The nanobody covers a mixed surface on ribosomal-protein-alanine N-acetyltransferase: a charged helix, a largely hydrophobic patch where helix and strand residues meet, and a polar loop. All structures and binding outcomes here are predictions from modelled interfaces, not measurements.

Target sequence: MTEIRLEKYQSTDFEEYFSLVSDDEIMKYITGKGLNKDEAGKKFLSILRQSSVDAQLGYFKVFETSTNILLGDCKIVYNTHLERSLEIGYLLKKEFWQKGIGTLICAELIKGAREKFSDFKIIAIIDPENIPSRKLLEKFGFESYWKGIENDIPTEKLKMK

Starting nanobody: QVQLVETGGGLVQTGGSLRLSCKASGRDLDRYLMGWFRQAPGKERDFVAKIGKIYGTTTYADSVKGRFTISRDNASNMVYLLMNNLKPEDTAVYYCAALLPIWGSYTPDGDYDYWGQGTQVTVSS

Here is the predicted structure of the unmutated complex.
């Protein structure tokens, strides 16, 4: 039985963050390969800043409730390019792929958004080659609204109707 | 792990031109989007231009479009900012910066990963 719990990243959580983002396969559709410690340190500082703007927004560690095992992380943050919108995303450790955990995370983030930010649009931004993520998002009613090159990477943006 | 050194700043009259250079060194530079920022006295640091390596996509702040051109030479790991038709408002310290892009939320302008020391550009009236 899989129930998940979200806990916002704290400044002391770098090693848990690094355990996710240093892996090449996890990061394939994010940065192309895993981050080294210097890169991860700089991104982690940005994550902490983004997590400080609202109690219910930011980046969160994802634990399995019964075992307290770290499964991955996720985010729900303001998006600056579409008015009144929140962006969601997640990473999972490889051993937890294809077990429905991404679906649990997405459902939890959408639920949280609807409780406090009911008039906000929810978007996701993916590598267009990330077929598993697109299929998961489509199950929740997301539809593609933009494809192109952004920040020198191929990018697809999806919006929940 | 990435180091950035700007050169080419100086004093120039209104209407003049300058070319700034940024030498990048370090590992995996081909993964980085490169940008120029500037900071006038008493002001916050402002985005000027950015350029990608793989697709060569350029983006400019509205205030410099049509006057400034960003380019890069991947063989030498150099990034350039050609500034034409300079105005007193362009007076600032110019910084080269590098960003490792991620799918997802945009990194705010102040959250680029690596920064140079800056080079002064002064445009006299």
């Amino acid at each position: 039985m899989t129930e998940i719990r979200l806990e916002k990243y704290q400044s002391t959580d770098f090693e848990e963050y690094f355990s996710l983002v240093s892996d090449d396969e996890i990061m394939k559709y994010i940065t192309g390969k895993g981050l080294n410690k210097d890169e991860a340190g700089k991104k982690f500082l940005s994550i902490l800043r983004q997590s400080s703007v609202d109690a219910q927004l930011g980046y969160f560690k994802v634990f399995e409730t019964s075992t307290n095992i770290l499964l991955g992380d996720c985010k729900i943050v303001y998006n600056t390019h579409l008015e009144r919108s929140l962006e969601i995303g997640y990473l999972l450790k490889k051993e937890f792929w294809q077990k429905g955990i991404g679906t649990l995370i997405c459902a939890e983030l959408i639920k949280g958004a609807r409780e406090k930010f009911s008039d906000f649009k929810i978007i996701a931004i993916i590598d267009p080659e990330n077929i598993p993520s697109r299929k998961l998002l489509e199950k929740f009613g997301f539809e593609s609204y933009w494809k192109g090159i952004e920040n020198d990477i191929p990018t697809e943006k999806l919006k929940m109707k | 792990q990435v180091q950035l050194v700007e050169t080419g700043g100086g004093l120039v009259q209104t209407g003049g031109s300058l070319r700034l250079s940024c030498k990048a060194s370090g590992r995996d530079l081909d993964r980085y989007l490169m940008g120029w920022f500037r900071q006038a006295p008493g002001k916050e640091r402002d985005f000027v231009a950015k350029i990608g390596k793989i697709y060569g996509t350029t983006t400019y702040a509205d205030s410099v479009k049509g006057r400034f051109t960003i380019s890069r030479d991947n063989a030498s790991n150099m990034v350039y900012l050609l500034m034409n038709n300079l105005k007193p408002e362009d007076t600032a310290v110019y910084y080269c910066a590098a960003l490792l892009p991620i799918w997802g939320s945009y990194t705010p302008d102040g959250d680029y990963d690596y920064w140079g020391q800056g080079t002064q550009v002064t445009v006299s009236s």

Numbering runs sequentially along each chain, with no antibody scheme. Each mutant is built on the best design so far.

The first mutant combines Y55L, P101N, Y106I and T107Y, and if tested it should come out behind the starting design. Leu55 loses the tyrosine's packing against target Pro154, and Ile106 gives up target His81. New hydrogen bonds, including one from Tyr107 to target Lys43, apparently do not compensate, though no single substitution can be blamed.

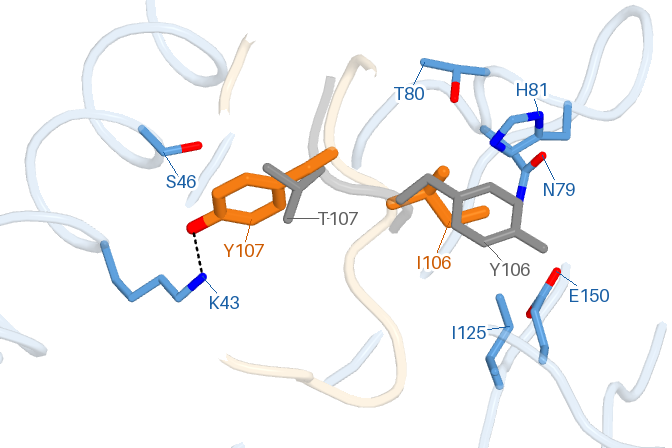
Y106I and T107Y near target Lys43, Asn79, Thr80 and His81, with old side chains gray, new ones orange and target residues blue. Only one of the repeated predictions is pictured each time, with dashes for its possible hydrogen bonds; some don't hold up in repeat predictions, and the text doesn't count them.

With G52R, Y55R, G104K and Y106S, the predicted grip is far looser than before. The model finds no reliable placement for this mutant, so there are no new contacts to read. Both glycines lie right beside the target in the starting design, and long side chains there may simply not fit.

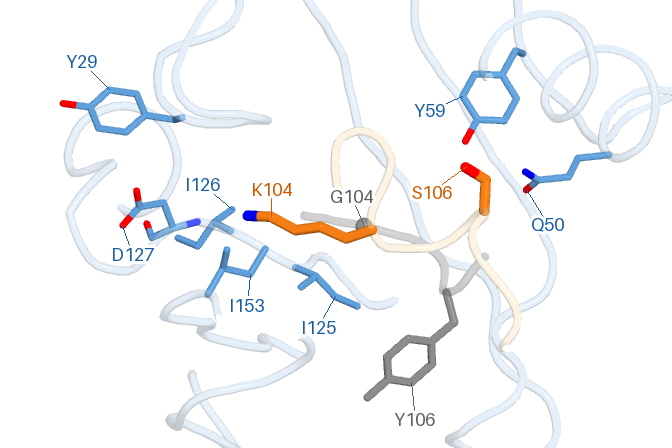
G104K and Y106S laid onto the earlier pose, with target Tyr29, Gln50, Tyr59 and Ile125.

For binding, K50R is predicted to be inconsequential. The lysine hydrogen-bonds to target Asn151, whereas the arginine only grazes it. That bond seems dispensable, or is offset by a new one from the binder's Gly56 backbone to target Asp152. Lys50 stays.

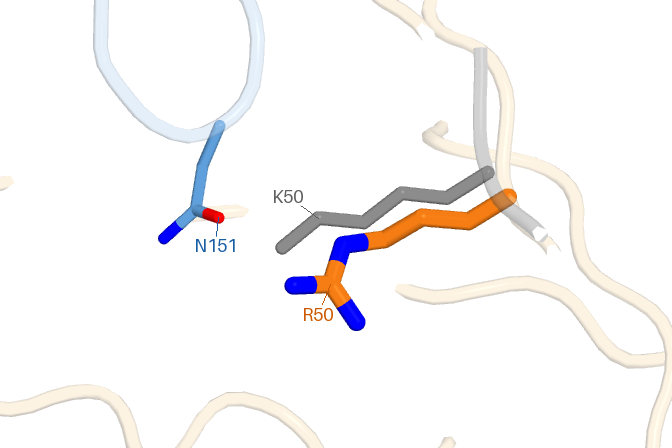
K50R beside target Asn151.

In the R31L mutant, the modelled association is weaker than in the starting design. Leucine still rests against target Lys33, but cannot reproduce the arginine's hydrogen bond to that residue's backbone or its salt bridge with target Glu39. Binder Arg27 picks up Glu39, apparently without making good the loss.

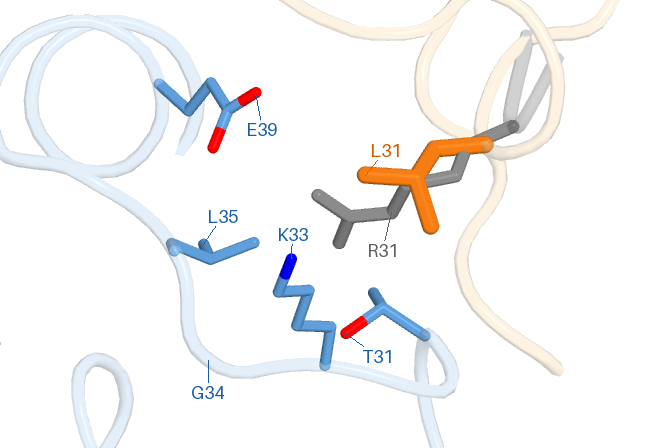
R31L with target Lys33, Gly34 and Glu39.

W103L is expected to improve binding. Tryptophan and leucine both sit among target Ile30, Ile126, Asp127, Ile153 and Thr155, with a main-chain hydrogen bond to Ile30. Leucine gives up target Tyr29 and Pro154 but reaches Ile125, so a smaller, branched side chain may fit this isoleucine-rich patch more comfortably. Leu103 is carried forward.

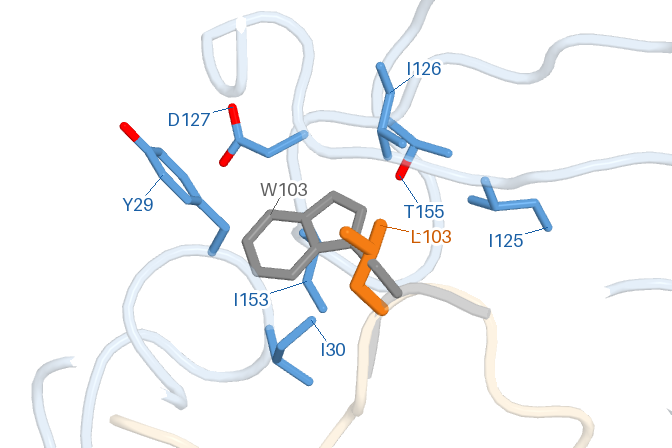
W103L among target Tyr29, Ile30, Ile125, Ile126 and Ile153.

If Y32R, L33N, Y106L and Y114L are tested together, they should fall behind the best design so far. Arg32 turns a hydrogen bond with target Glu39 into a salt bridge, but Asn33 trades packing on the target loop for a hydrogen bond, and Leu114 loses the tyrosine's hold on target Asp38 and Lys42. Either loss could matter.

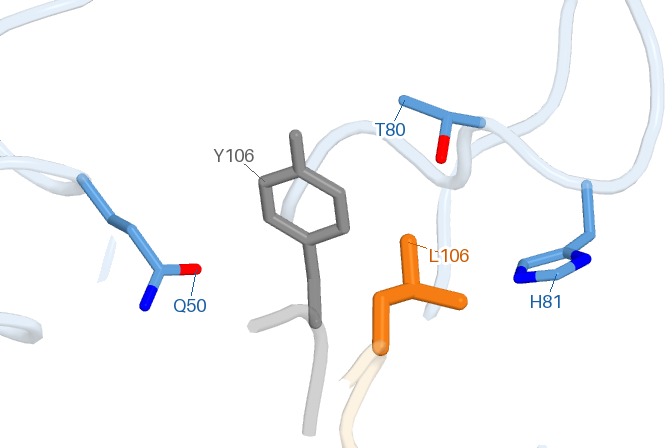
Y106L with target Gln50, Thr80 and His81.

The mutant carrying Y32W, L33F, I54D and Y55W has a much looser computed grip. The aromatic rings all find packing partners, but position 32 loses its hydrogen bond to target Glu39, and position 54 its backbone bond to target Asp152. Asp54 also puts a negative charge near that aspartate, a plausible source of repulsion.

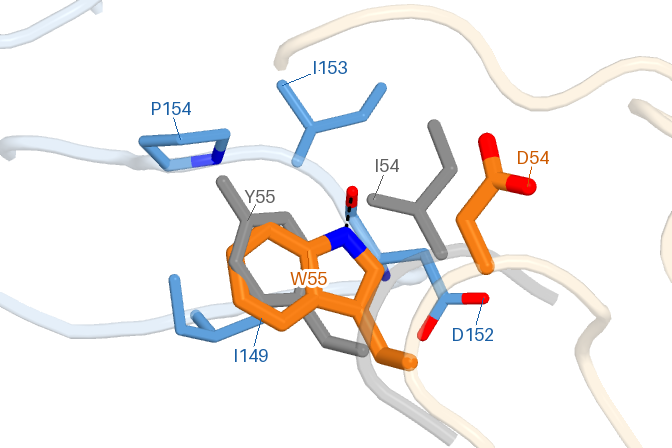
Y55W and I54D with target Ile149, Asp152 and Pro154.

Pairing L33T with Y114E is predicted to harm binding. Thr33 hardly reaches target Asn151 and Asp152, which the leucine lies against. Glu114 gains a salt bridge with target Lys42, but faces the like charge of target Asp38, formerly the tyrosine's hydrogen-bond partner.

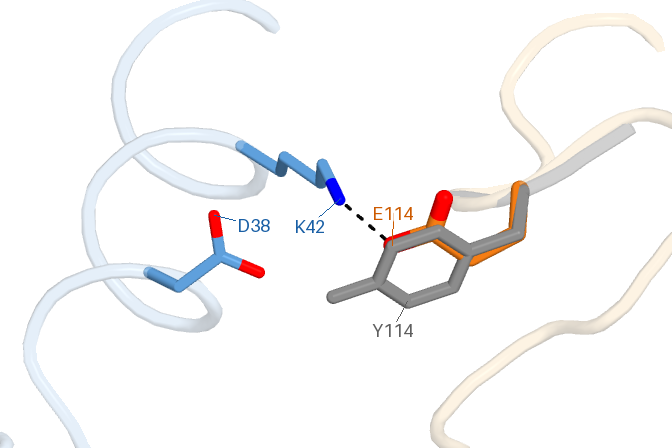
Y114E with target Asp38 and Lys42.

With I54S and L103Y, modelled binding is weaker than in the best design so far. Ser54 keeps the backbone bond to target Asp152. Tyr103 behaves much like the earlier tryptophan, regaining target Tyr29 and Pro154 while losing Ile125, and it drops Thr155 too. That fits a preference for leucine over aromatics here, although I54S may contribute.

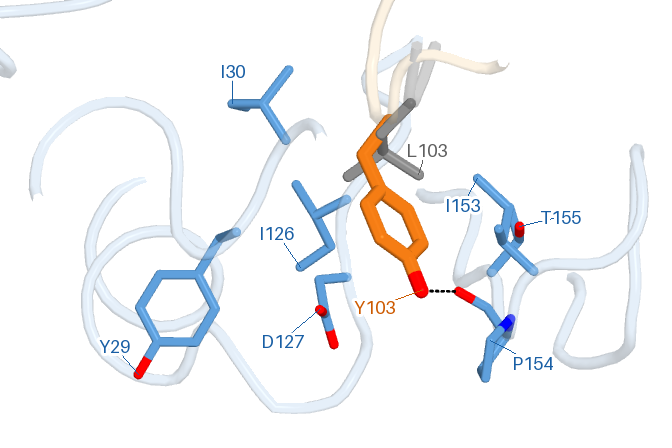
L103Y among target Tyr29, Ile30, Ile153 and Pro154.

The expected effect of Y55D plus L103M is to reduce binding. Methionine retains all of the leucine's contacts, so suspicion falls on Asp55. It loses the tyrosine's packing and backbone hydrogen bond, and sets a carboxylate close to target Asp152.

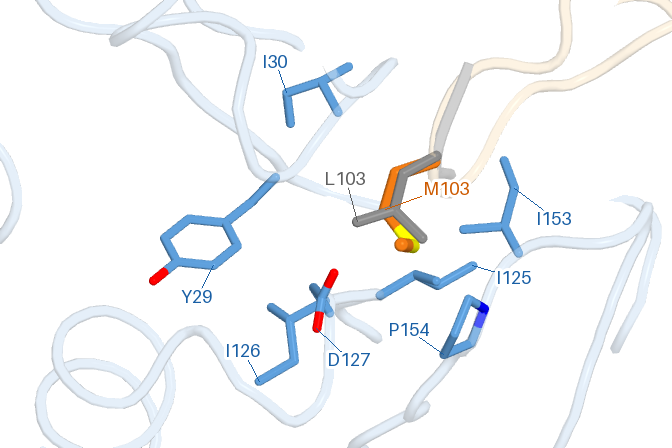
L103M among target Ile30, Ile125, Ile126 and Ile153.

A mutant with K53G and Y55R should come out ahead of the best design so far. Both positions keep their backbone bonds to target Asp152, and Arg55 adds a hydrogen bond to that residue's main chain while letting go of target Ile149. The backbones of binder Gly56 and Thr57 now engage Asp152 as well. Glycine may help CDR2 curl around the aspartate, and arginine may suit its charge, but the two effects cannot be separated. Both are kept.

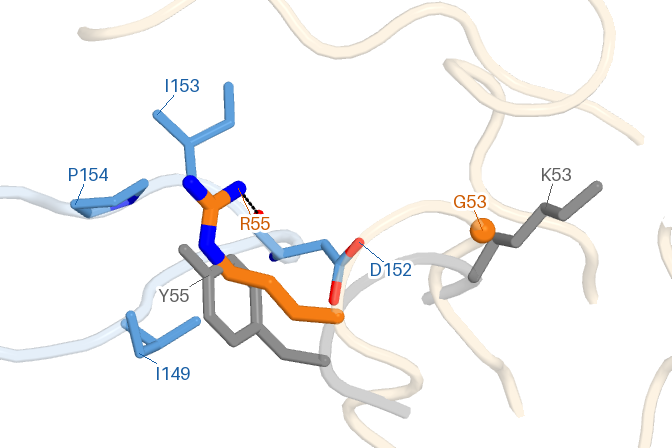
Y55R and K53G with target Ile149, Asp152 and Pro154.

The mutant with P101V and Y114R is predicted to hold the target more loosely than before. Valine lies against target Ile153 just as proline does, but neighbouring binder Leu100 loses its backbone bond to target Lys43. Arg114 mirrors the earlier glutamate: it forms a salt bridge with target Asp38 while meeting the like charge of target Lys42. With opposite charges side by side on this helix, a charged residue at 114 probably cannot satisfy both.

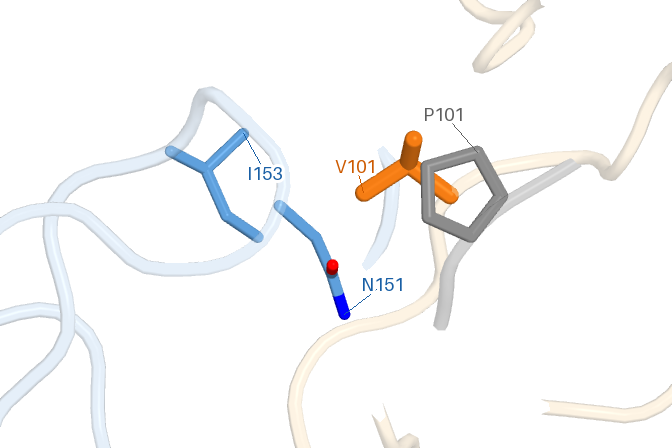
P101V with target Asn151 and Ile153.

Together, S105L and Y106F leave predicted binding about where it was. Leu105, like the serine, only brushes the target, and Phe106 keeps target Thr80 while losing His81. The extra hydrophobicity seems to find little use, and neither substitution is retained.

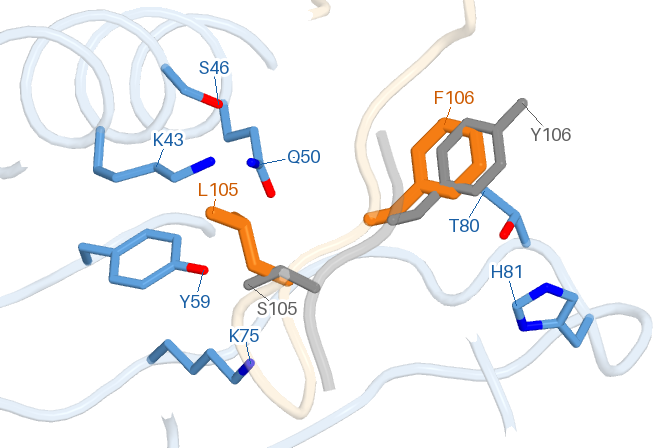
S105L and Y106F with target Tyr59, Lys75, Thr80 and His81.

In the G110D mutant, computed binding is about as strong as in the best design so far. Neither glycine nor aspartate has a lasting contact with the target. Binder Asp111 recovers a salt bridge with target Arg49, to no evident benefit, and Gly110 stays.

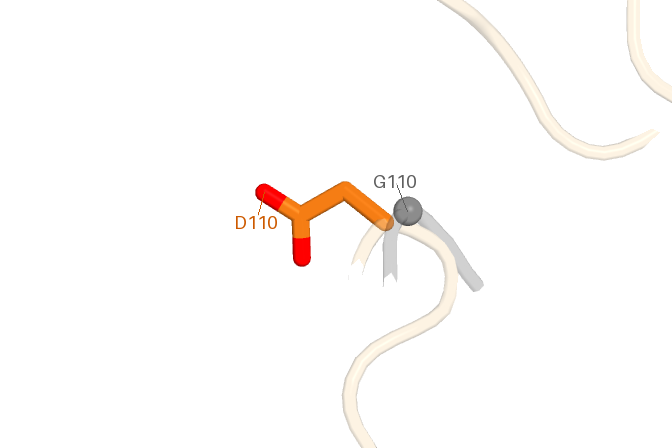
G110D, with no target residue close enough to be drawn.

D113W does essentially nothing to modelled binding. The aspartate forms a salt bridge with target Lys43 and leans on Lys42. Tryptophan gives up that bridge but spreads across target Glu39, Lys42 and Lys43, whose long side chains offer some hydrocarbon surface to a ring. The trade appears roughly even, and the design keeps Asp113.

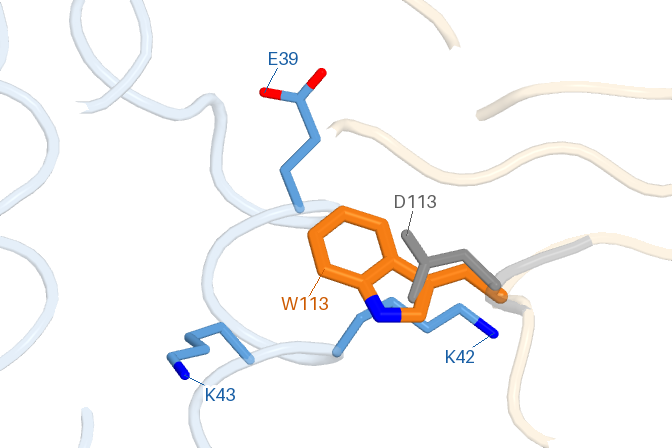
D113W with target Glu39, Lys42 and Lys43.

If Y106E is tested, it should come out level with the best design so far. The tyrosine rests on target Thr80 and His81, whereas the glutamate lies against Asn79 and Thr80 and hydrogen-bonds to Thr80 and the His81 backbone. Such bonds may do little more than replace those the same groups make with water. Tyr106 stays.

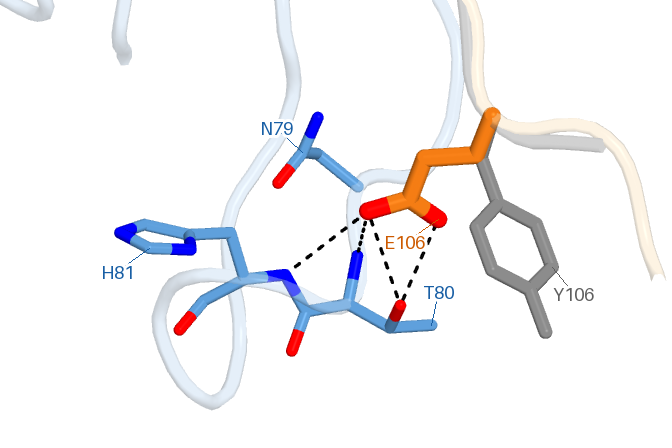
Y106E with target Asn79, Thr80 and His81.

The G52L mutant's expected grip is looser than before. Glycine scarcely meets target Asp152, while leucine presses against both it and Asn151. However, binder Leu33 and Lys50 lose their contacts with Asn151, and Arg55 loses its bond to the Asp152 main chain. The added bulk seems to displace interactions worth more than its own.

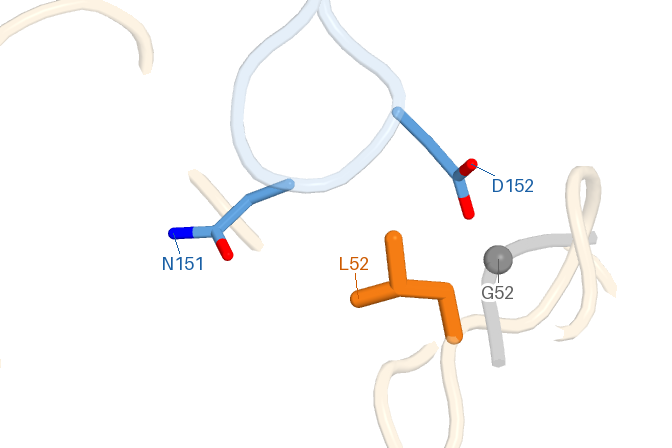
G52L with target Asn151 and Asp152.

Combining M34L, T57S, I102F and D113W is predicted to benefit binding. Phe102 keeps the isoleucine's contacts with target Thr31 and Lys43 and extends to the hydrophobic Ile30 and Leu35. Ser57 gives up the threonine's packing against target Ile149 but adds a hydrogen bond to the Asp152 main chain. Trp113 again covers the charged helix, and Leu34, like the methionine, has no consistent contact with the target. Since D113W alone is neutral, I102F and T57S are the likelier contributors, though neither is tested separately. All four substitutions are kept.

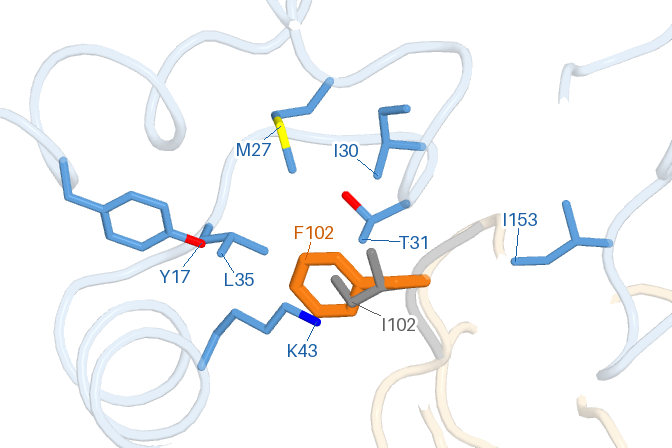
I102F with target Ile30, Thr31, Leu35 and Lys43.

That mutant is the best design overall, and it is predicted to bind far better than the starting nanobody. It carries M34L, K53G, Y55R, T57S, I102F, W103L and D113W.

Final nanobody: QVQLVETGGGLVQTGGSLRLSCKASGRDLDRYLLGWFRQAPGKERDFVAKIGGIRGSTTYADSVKGRFTISRDNASNMVYLLMNNLKPEDTAVYYCAALLPFLGSYTPDGDYWYWGQGTQVTVSS

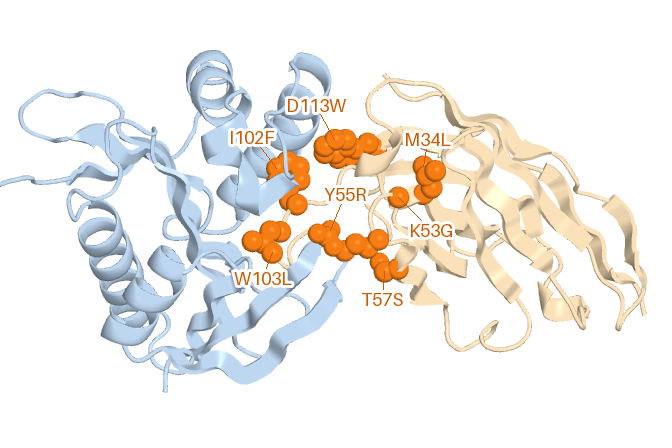
The whole final complex, with the target pale blue, the binder pale orange and the side chains that differ from the start as orange spheres.

For this target, the predictions favor a different chemistry on each part of the surface. At the hydrophobic patch, they favor leucine at binder position 103 over a large aromatic, fitted among target Ile30, Ile125, Ile126 and Ile153. Phenylalanine at 102 probably helps by reaching target Leu35. At the polar loop, they favor a CDR2 whose backbone, from 53 to 57, hydrogen-bonds to target Asp152, with glycines at 52 and 53, arginine at 55 and a small hydroxyl side chain at 57. Bulk at 52 is disfavored, as are the mutants with aspartate at 54 or 55.

On the charged helix, the predictions favor keeping binder Arg31 and Tyr32 for target Glu39, and a neutral hydrogen-bonding tyrosine at 114 between target Asp38 and Lys42. Mutants with either charge at 114 fall behind, though each carries another substitution. Binder positions 50, 105, 106, 110 and 113 tolerate some change, but extra contacts there do not by themselves bring stronger predicted binding.